User: A tyrosine in a loop, flanked by acidic residues, stands out at this site on the DUF7716 domain-containing protein from Gammaproteobacteria. I have a 74-residue minibinder for it.

Target: MSFEIGKGISLKEHIQRCIRGDTHSEWMIFSGIDLTLDMLVFPVYLDVCDLYSDEYGEIEDQVLSQGDGYGNLLNEDQLLDIVNNLLSQRHNYTDKELEAALNYYSRYDTFIEL

Starting binder: MDERFLKIKSRAVDVFRQPVKSAGGRGAKIIEYIERIEATDDMDELFKLIDEAIPVYLPLREQLRAEREKALQQ

Folding the sequences together gives this model.
Amino acid sequence: MSFEIGKGISLKEHIQRCIRGDTHSEWMIFSGIDLTLDMLVFPVYLDVCDLYSDEYGEIEDQVLSQGDGYGNLLNEDQLLDIVNNLLSQRHNYTDKELEAALNYYSRYDTFIEL
Amino acid sequence: MDERFLKIKSRAVDVFRQPVKSAGGRGAKIIEYIERIEATDDMDELFKLIDEAIPVYLPLREQLRAEREKALQQ
């Protein structure tokens, strides 16, 4: 599979695509440690059976060559679980609440309590 | 240690850990695989463990996806 580094989208747009079902099972490649909804992400199609392949490793190397802070962080299922958990707590969660939930999950491997 | 080995190990742990928080007790077997994957320093063993973990992981993932879809039924 080929991956083109120059075609990032915002994290917010990616999450919206995941919610609409417009994505495949993807791994996201994030920049930075602190997640913001306007940060660029590079969604990558990867079948679970291929996660140990050289092709995925080449994609990781291409992303890491972009500079500091790029790496794998959350996949589509994790994003949807985070959103679903937020909806169970807040009917109309804000962008700041979504950012907090994403960062909390990334750091503590569990869901934030608002 | 081989950089490729470490990358594949980290990637596998990240993937297999995804359902654990939603799974409760149903994640116990995948947690055992995660621990063995983290502990190995052998590439052949790592690939063997990944291959064994996949058929444990996939049914769990699909069960949790189905539960999420029911919860979102609007």
């Amino acid at each position: 599979m080929s991956f083109e580094i120059g075609k990032g989208i915002s994290l917010k747009e990616h999450i919206q695509r995941c919610i609409r079902g417009d994505t495949h099972s993807e791994w996201m490649i994030f920049s930075g440690i602190d997640l913001t909804l306007d940060m660029l992400v590079f969604p990558v199609y990867l079948d679970v059976c291929d996660l140990y392949s050289d092709e995925y490793g080449e994609i990781e190397d291409q992303v890491l060559s972009q500079g500091d802070g790029y790496g794998n962080l959350l996949n589509e299922d994790q994003l949807l679980d985070i959103v679903n958990n937020l909806l169970s707590q807040r009917h109309n969660y804000t962008d700041k609440e979504l950012e907090a939930a994403l960062n909390y999950y990334s750091r503590y491997d569990t869901f934030i309590e608002l | 240690m081989d950089e490729r080995f470490l990358k594949i190990k980290s990637r596998a742990v990240d993937v297999f850990r995804q359902p654990v928080k939603s799974a409760g007790g149903r994640g116990a077997k995948i947690i055992e695989y995660i621990e063995r994957i983290e502990a190995t320093d052998d590439m052949d063993e790592l690939f063997k463990l990944i291959d064994e973990a996949i058929p444990v992981y996939l049914p769990l993932r699909e069960q949790l996806r189905a539960e999420r879809e029911k919860a979102l039924q609007q």

Reply: That is the target's Y52, and the binder meets the surrounding surface with helices 1 and 3. Every structure and binding effect here is computed, not measured.

User: K7N would impair recognition of the target. True?

Reply: Not true; predicted recognition stays about steady. Binder K7, in helix 1, gives up a salt bridge to target D61, which therefore seems dispensable. The start remains the parent sequence.

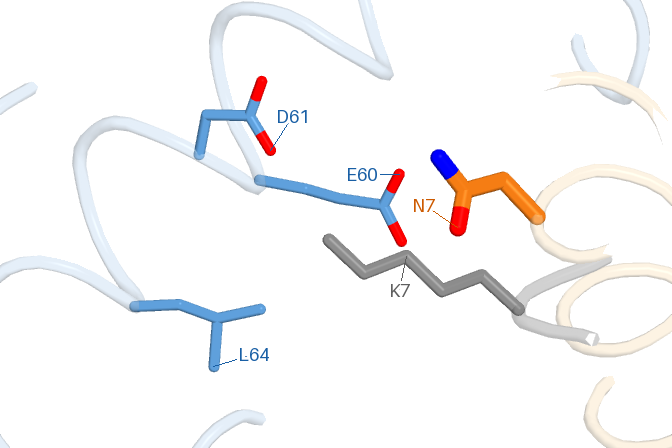
K7N near target E60, D61 and L64, with the old side chain gray, the new one orange and target residues blue. Throughout, dashed lines are the polar contacts of just the one model drawn; some don't hold up in repeat predictions, and the text doesn't count them.

User: Suppose D14M is introduced. What happens to binding?

Reply: Predicted binding increases. In helix 1, aspartate only grazes target W27, while methionine nestles against W27, L46 and L73. A flexible, nonpolar chain probably suits this hydrophobic patch better than a charge. D14M joins the parent sequence.

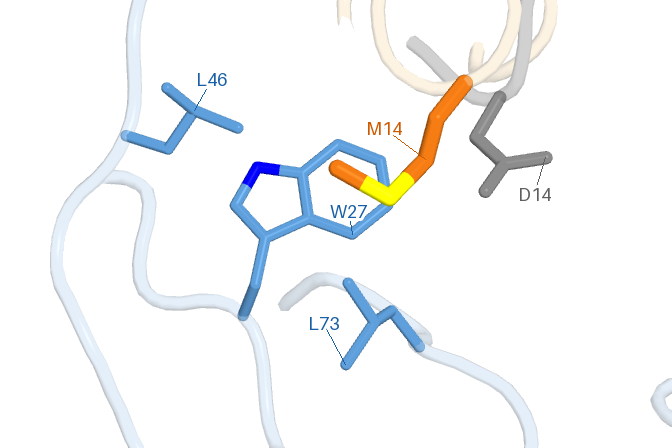
D14M beside target W27, L46 and L73.

User: In the model, does R61A+R65Q+R68L tighten or loosen the complex?

Reply: It loosens the modelled complex drastically, leaving no reliable pose. In the parent sequence, these helix 3 arginines form salt bridges with target D47, D77 and D81. Losing that charge pairing is a plausible cause, but no single edit can be blamed. The design is dropped.

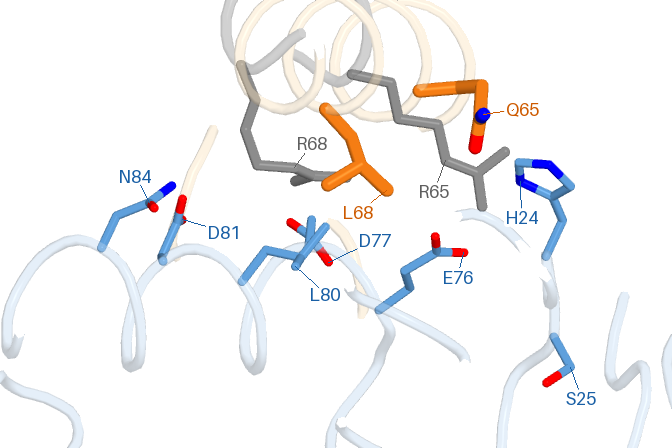
R68L and R65Q near target S25, D77 and D81.

User: Is the interaction likely to be reinforced by V20R?

Reply: No, it is predicted to stay much as it is. The helix 1 valine has no lasting target contact, and arginine reaches target D109. However, binder R11 loses a hydrogen bond to the backbone of target D50, perhaps offsetting the new salt bridge. The parent sequence stands.

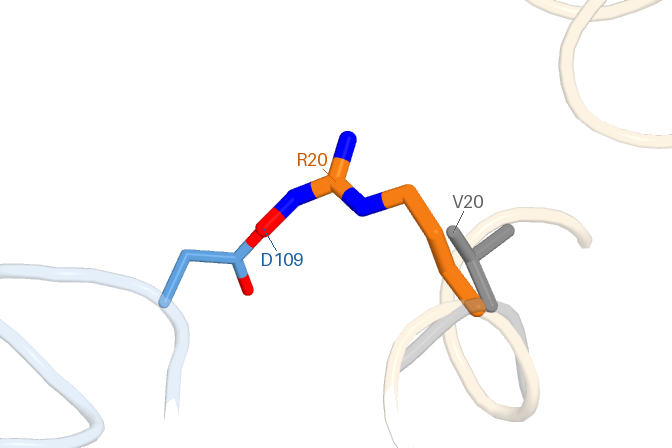
V20R beside target D109.

User: Does binding survive R4M+M14P+S22T intact?

Reply: No, it is predicted to weaken. Along helix 1, M4 loses the salt bridge to target D54, P14 abandons the W27 patch, and T22 trades a hydrogen bond to target D81 for packing on D81 and F111. Proline may also distort the helix, though the effects cannot be separated. None is kept.

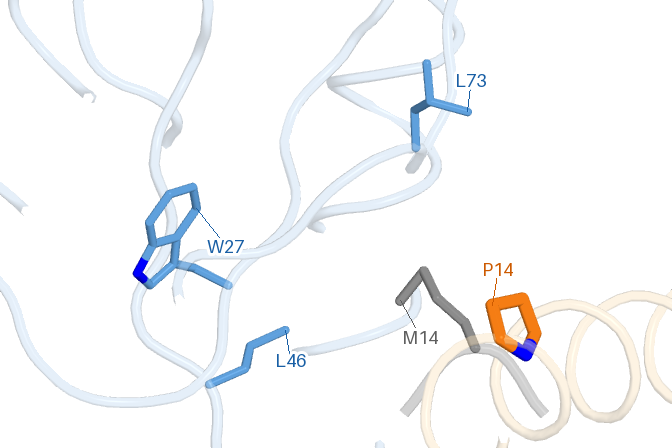
M14P near target W27, L46 and L73.

User: Does I54Q weaken binding?

Reply: Yes, in the prediction it does. Isoleucine in helix 3 rests against target V48 and L51, whereas glutamine merely brushes C49. A polar amide seems poorly matched to those nonpolar residues, and I54 stays.

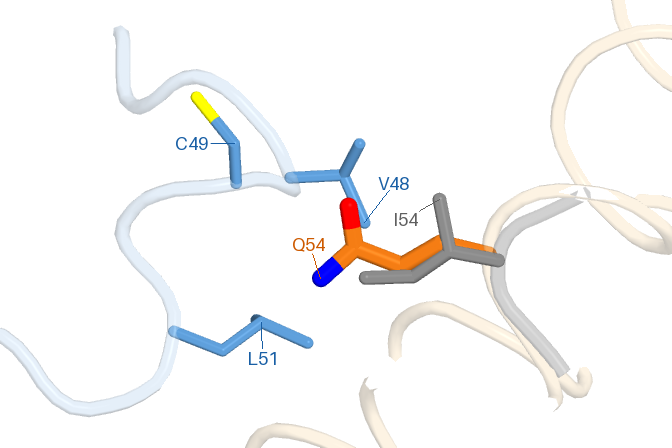
I54Q near target V48, C49 and L51.

User: R68Y would impair recognition. True?

Reply: True, predicted recognition is severely impaired, and the model cannot place the binder confidently. Binder R68, in helix 3, bridges target D77 and D81 while lying against L80. Tyrosine offers bulk without charge, suggesting that the paired salt bridges anchor this end. R68 stays.

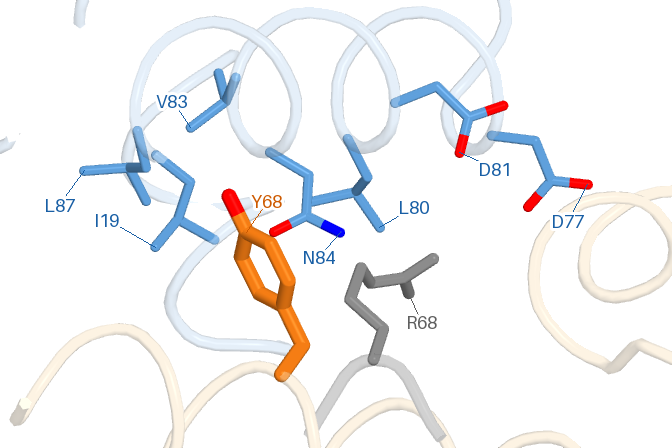
R68Y near target D77, L80, D81 and N84.

User: With R65H, what happens to binding?

Reply: Predicted binding decreases. The helix 3 arginine packs and forms a salt bridge with target D77, but histidine only skims E76 and D77. It is probably too short and too weakly charged to substitute, so R65 stays.

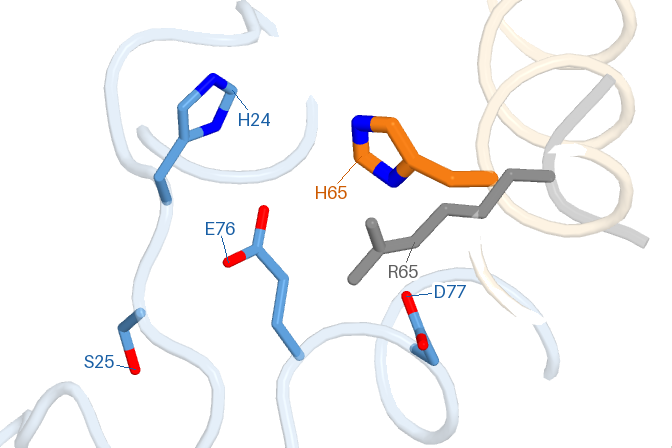
R65H near target S25, E76 and D77.

User: Does F16V tighten or loosen the modelled complex?

Reply: It loosens the modelled complex. Phenylalanine in helix 1 touches target L51, which the smaller valine apparently cannot reach. Binder R61 also loses its salt bridge to target D47, hinting at a wider shift. F16 stays.

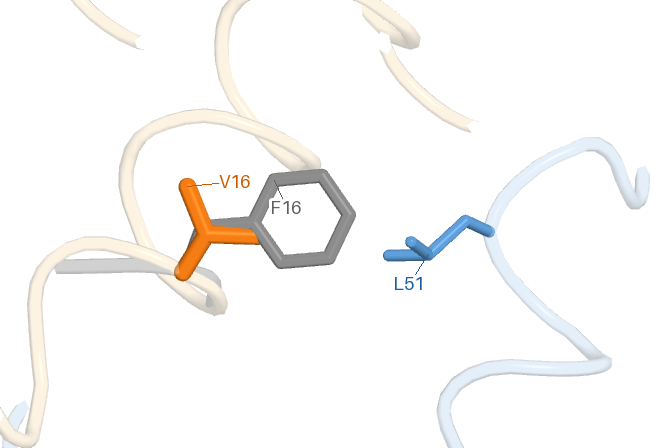
F16V beside target L51.

User: Is the interaction likely to be reinforced by R61A alone?

Reply: No, the prediction has it undermined. Alanine removes helix 3's salt bridge to target D47, and binder R65 stops packing on target D77. This arginine appears to contribute in its own right, and it stays.

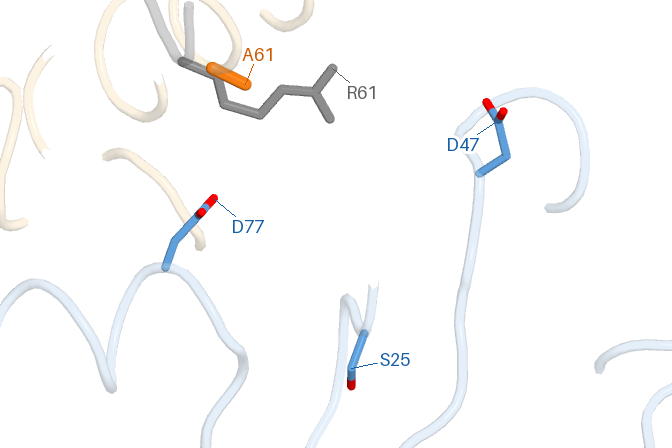
R61A near target S25, D47 and D77.

User: Does binding survive M14F+K21E+Y57A intact?

Reply: No, predicted binding falls sharply, with no dependable pose. In helix 1, a rigid ring replaces the methionine at target W27, and an acid replaces a lysine near target D109. In helix 3, the tyrosine covering target V48 is cut back. Crowding, repulsion or lost packing could each contribute, and all three edits are discarded.

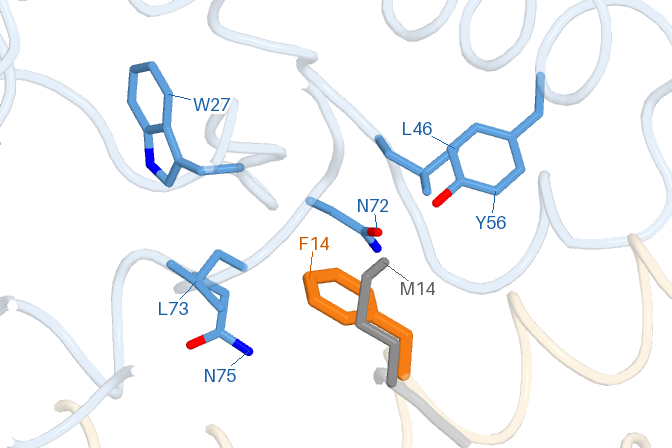
M14F near target W27, L46 and L73.

User: Does V20R+K21A+F47K weaken binding?

Reply: No, it greatly strengthens predicted binding. In helix 1, R20 pairs with target D109, and A21 settles against target Y105 and F111, where lysine only grazed Y105 and D109. In helix 3, K47 still leans on target Y52 but loses a backbone hydrogen bond to it. V20R alone changes little, so the gain presumably needs at least one of its companions. All three enter the parent sequence.

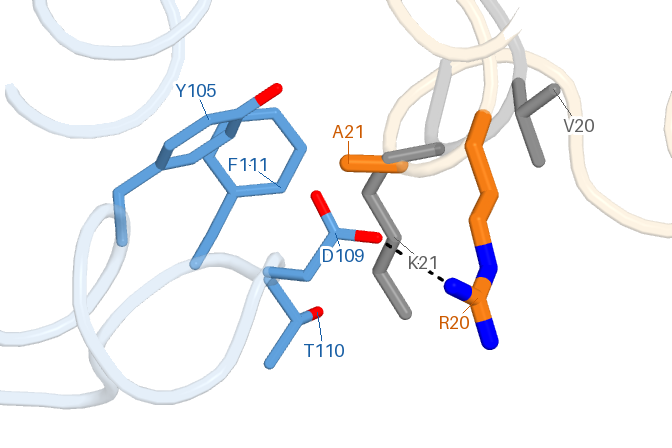
K21A and V20R near target Y105, D109 and F111.

User: Q18S would impair recognition. True?

Reply: Not true; predicted recognition improves. Glutamine in helix 1 presses on target W27, N75, D77 and Q78. Serine keeps W27 and Q78 and hydrogen bonds to N75, so a short polar group may fit more neatly. Q18S joins the parent sequence.

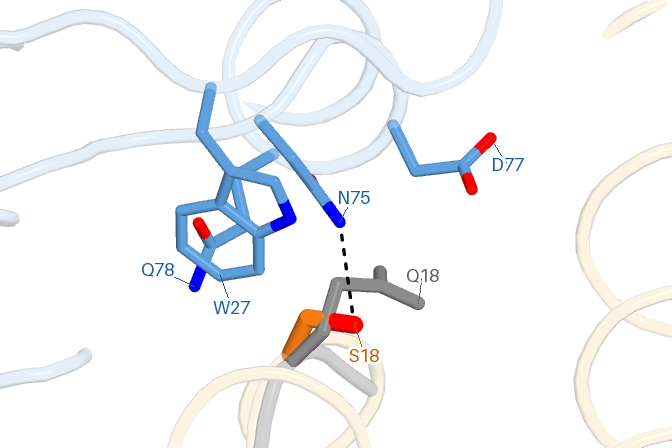
Q18S among target W27, N75, D77 and Q78.

User: What happens to binding with F16L+K47R+R61M?

Reply: Predicted binding decreases greatly. L16 in helix 1 loses faint contacts with target V48 and L51. In helix 3, R47 still rests on target Y52, while M61 swaps the salt bridge with target D47 for packing on D77. That echoes the losses with F16V and R61A, without isolating a cause. None is kept.

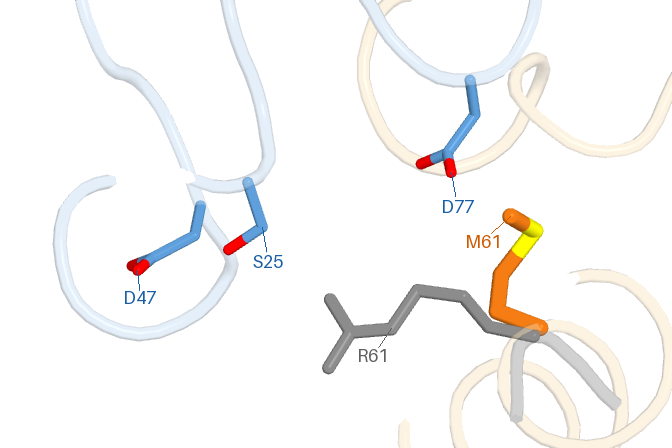
R61M near target S25, D47 and D77.

User: In the model, does R20F+A21Y+I50E tighten or loosen the complex?

Reply: It loosens the modelled complex markedly. In helix 1, F20 loses the salt bridge to target D109, and Y21 leaves target Y105 and F111. In helix 3, E50 retains packing on target Y52 and adds a hydrogen bond. The two rings may fit poorly, though the shares of blame are unknown. The parent sequence stands.

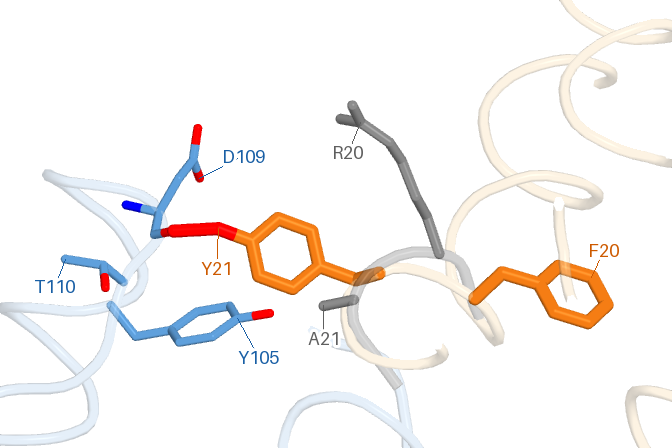
A21Y and R20F near target Y105, D109 and T110, with the old binder laid onto the new pose.

User: Is the interaction likely to be reinforced by A21K?

Reply: No, it is predicted to be strongly undermined. Lysine hydrogen bonds to the backbone of target D109 and touches D109, T110 and F111, but loses Y105. Extra contacts do not compensate, suggesting that a small side chain lets helix 1 sit properly here. A21 stays.

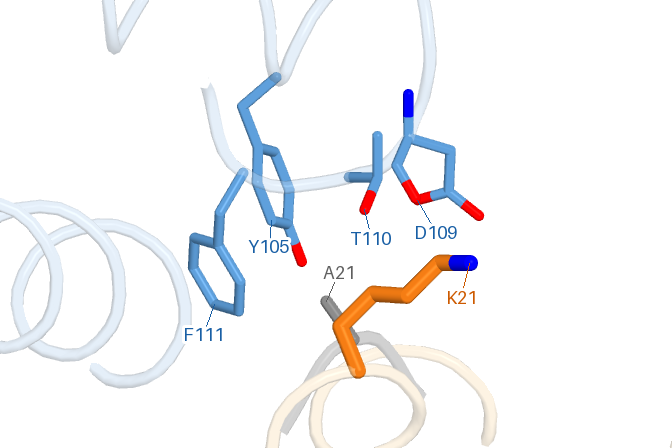
A21K near target Y105, D109, T110 and F111.

User: Which design comes out best, and what does this target want?

Reply: The best carries D14M+Q18S+V20R+K21A+F47K, with a confidently modelled interface and far better predicted binding than the start.

Final binder: MDERFLKIKSRAVMVFRSPRASAGGRGAKIIEYIERIEATDDMDELKKLIDEAIPVYLPLREQLRAEREKALQQ

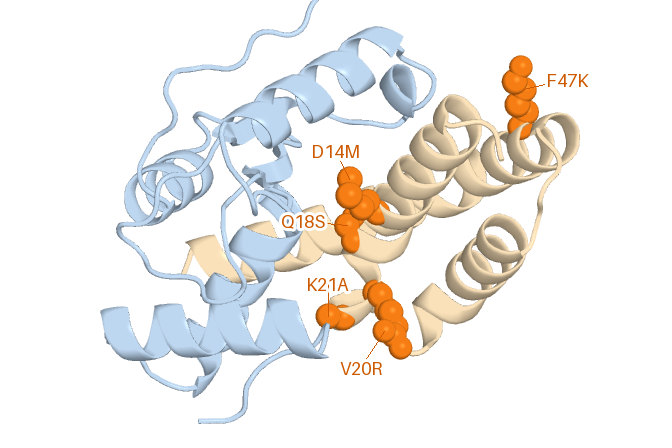
The whole final complex, target pale blue and binder pale orange, with side chains that differ from the start as orange spheres.

The predictions favor arginines at binder positions 61, 65 and 68, facing target D47, D77 and D81, with the largest single-edit loss among them at 68. They favor nonpolar packing from binder M14 at target W27 and L73, and from I54 at V48, along with keeping F16. Small side chains suit the rest of helix 1's footprint: serine at 18 for target N75, and alanine at 21 for Y105 and F111.

Binder R11 also bridges target E60, while I8, K47 and I50 surround target Y52, though none is edited alone. The salt bridges from binder positions 7 and 20 matter little when changed singly. The predictions argue against neutralizing the helix 3 arginines, putting a polar residue at 54, returning to aspartate at 14, or placing a long side chain at 21.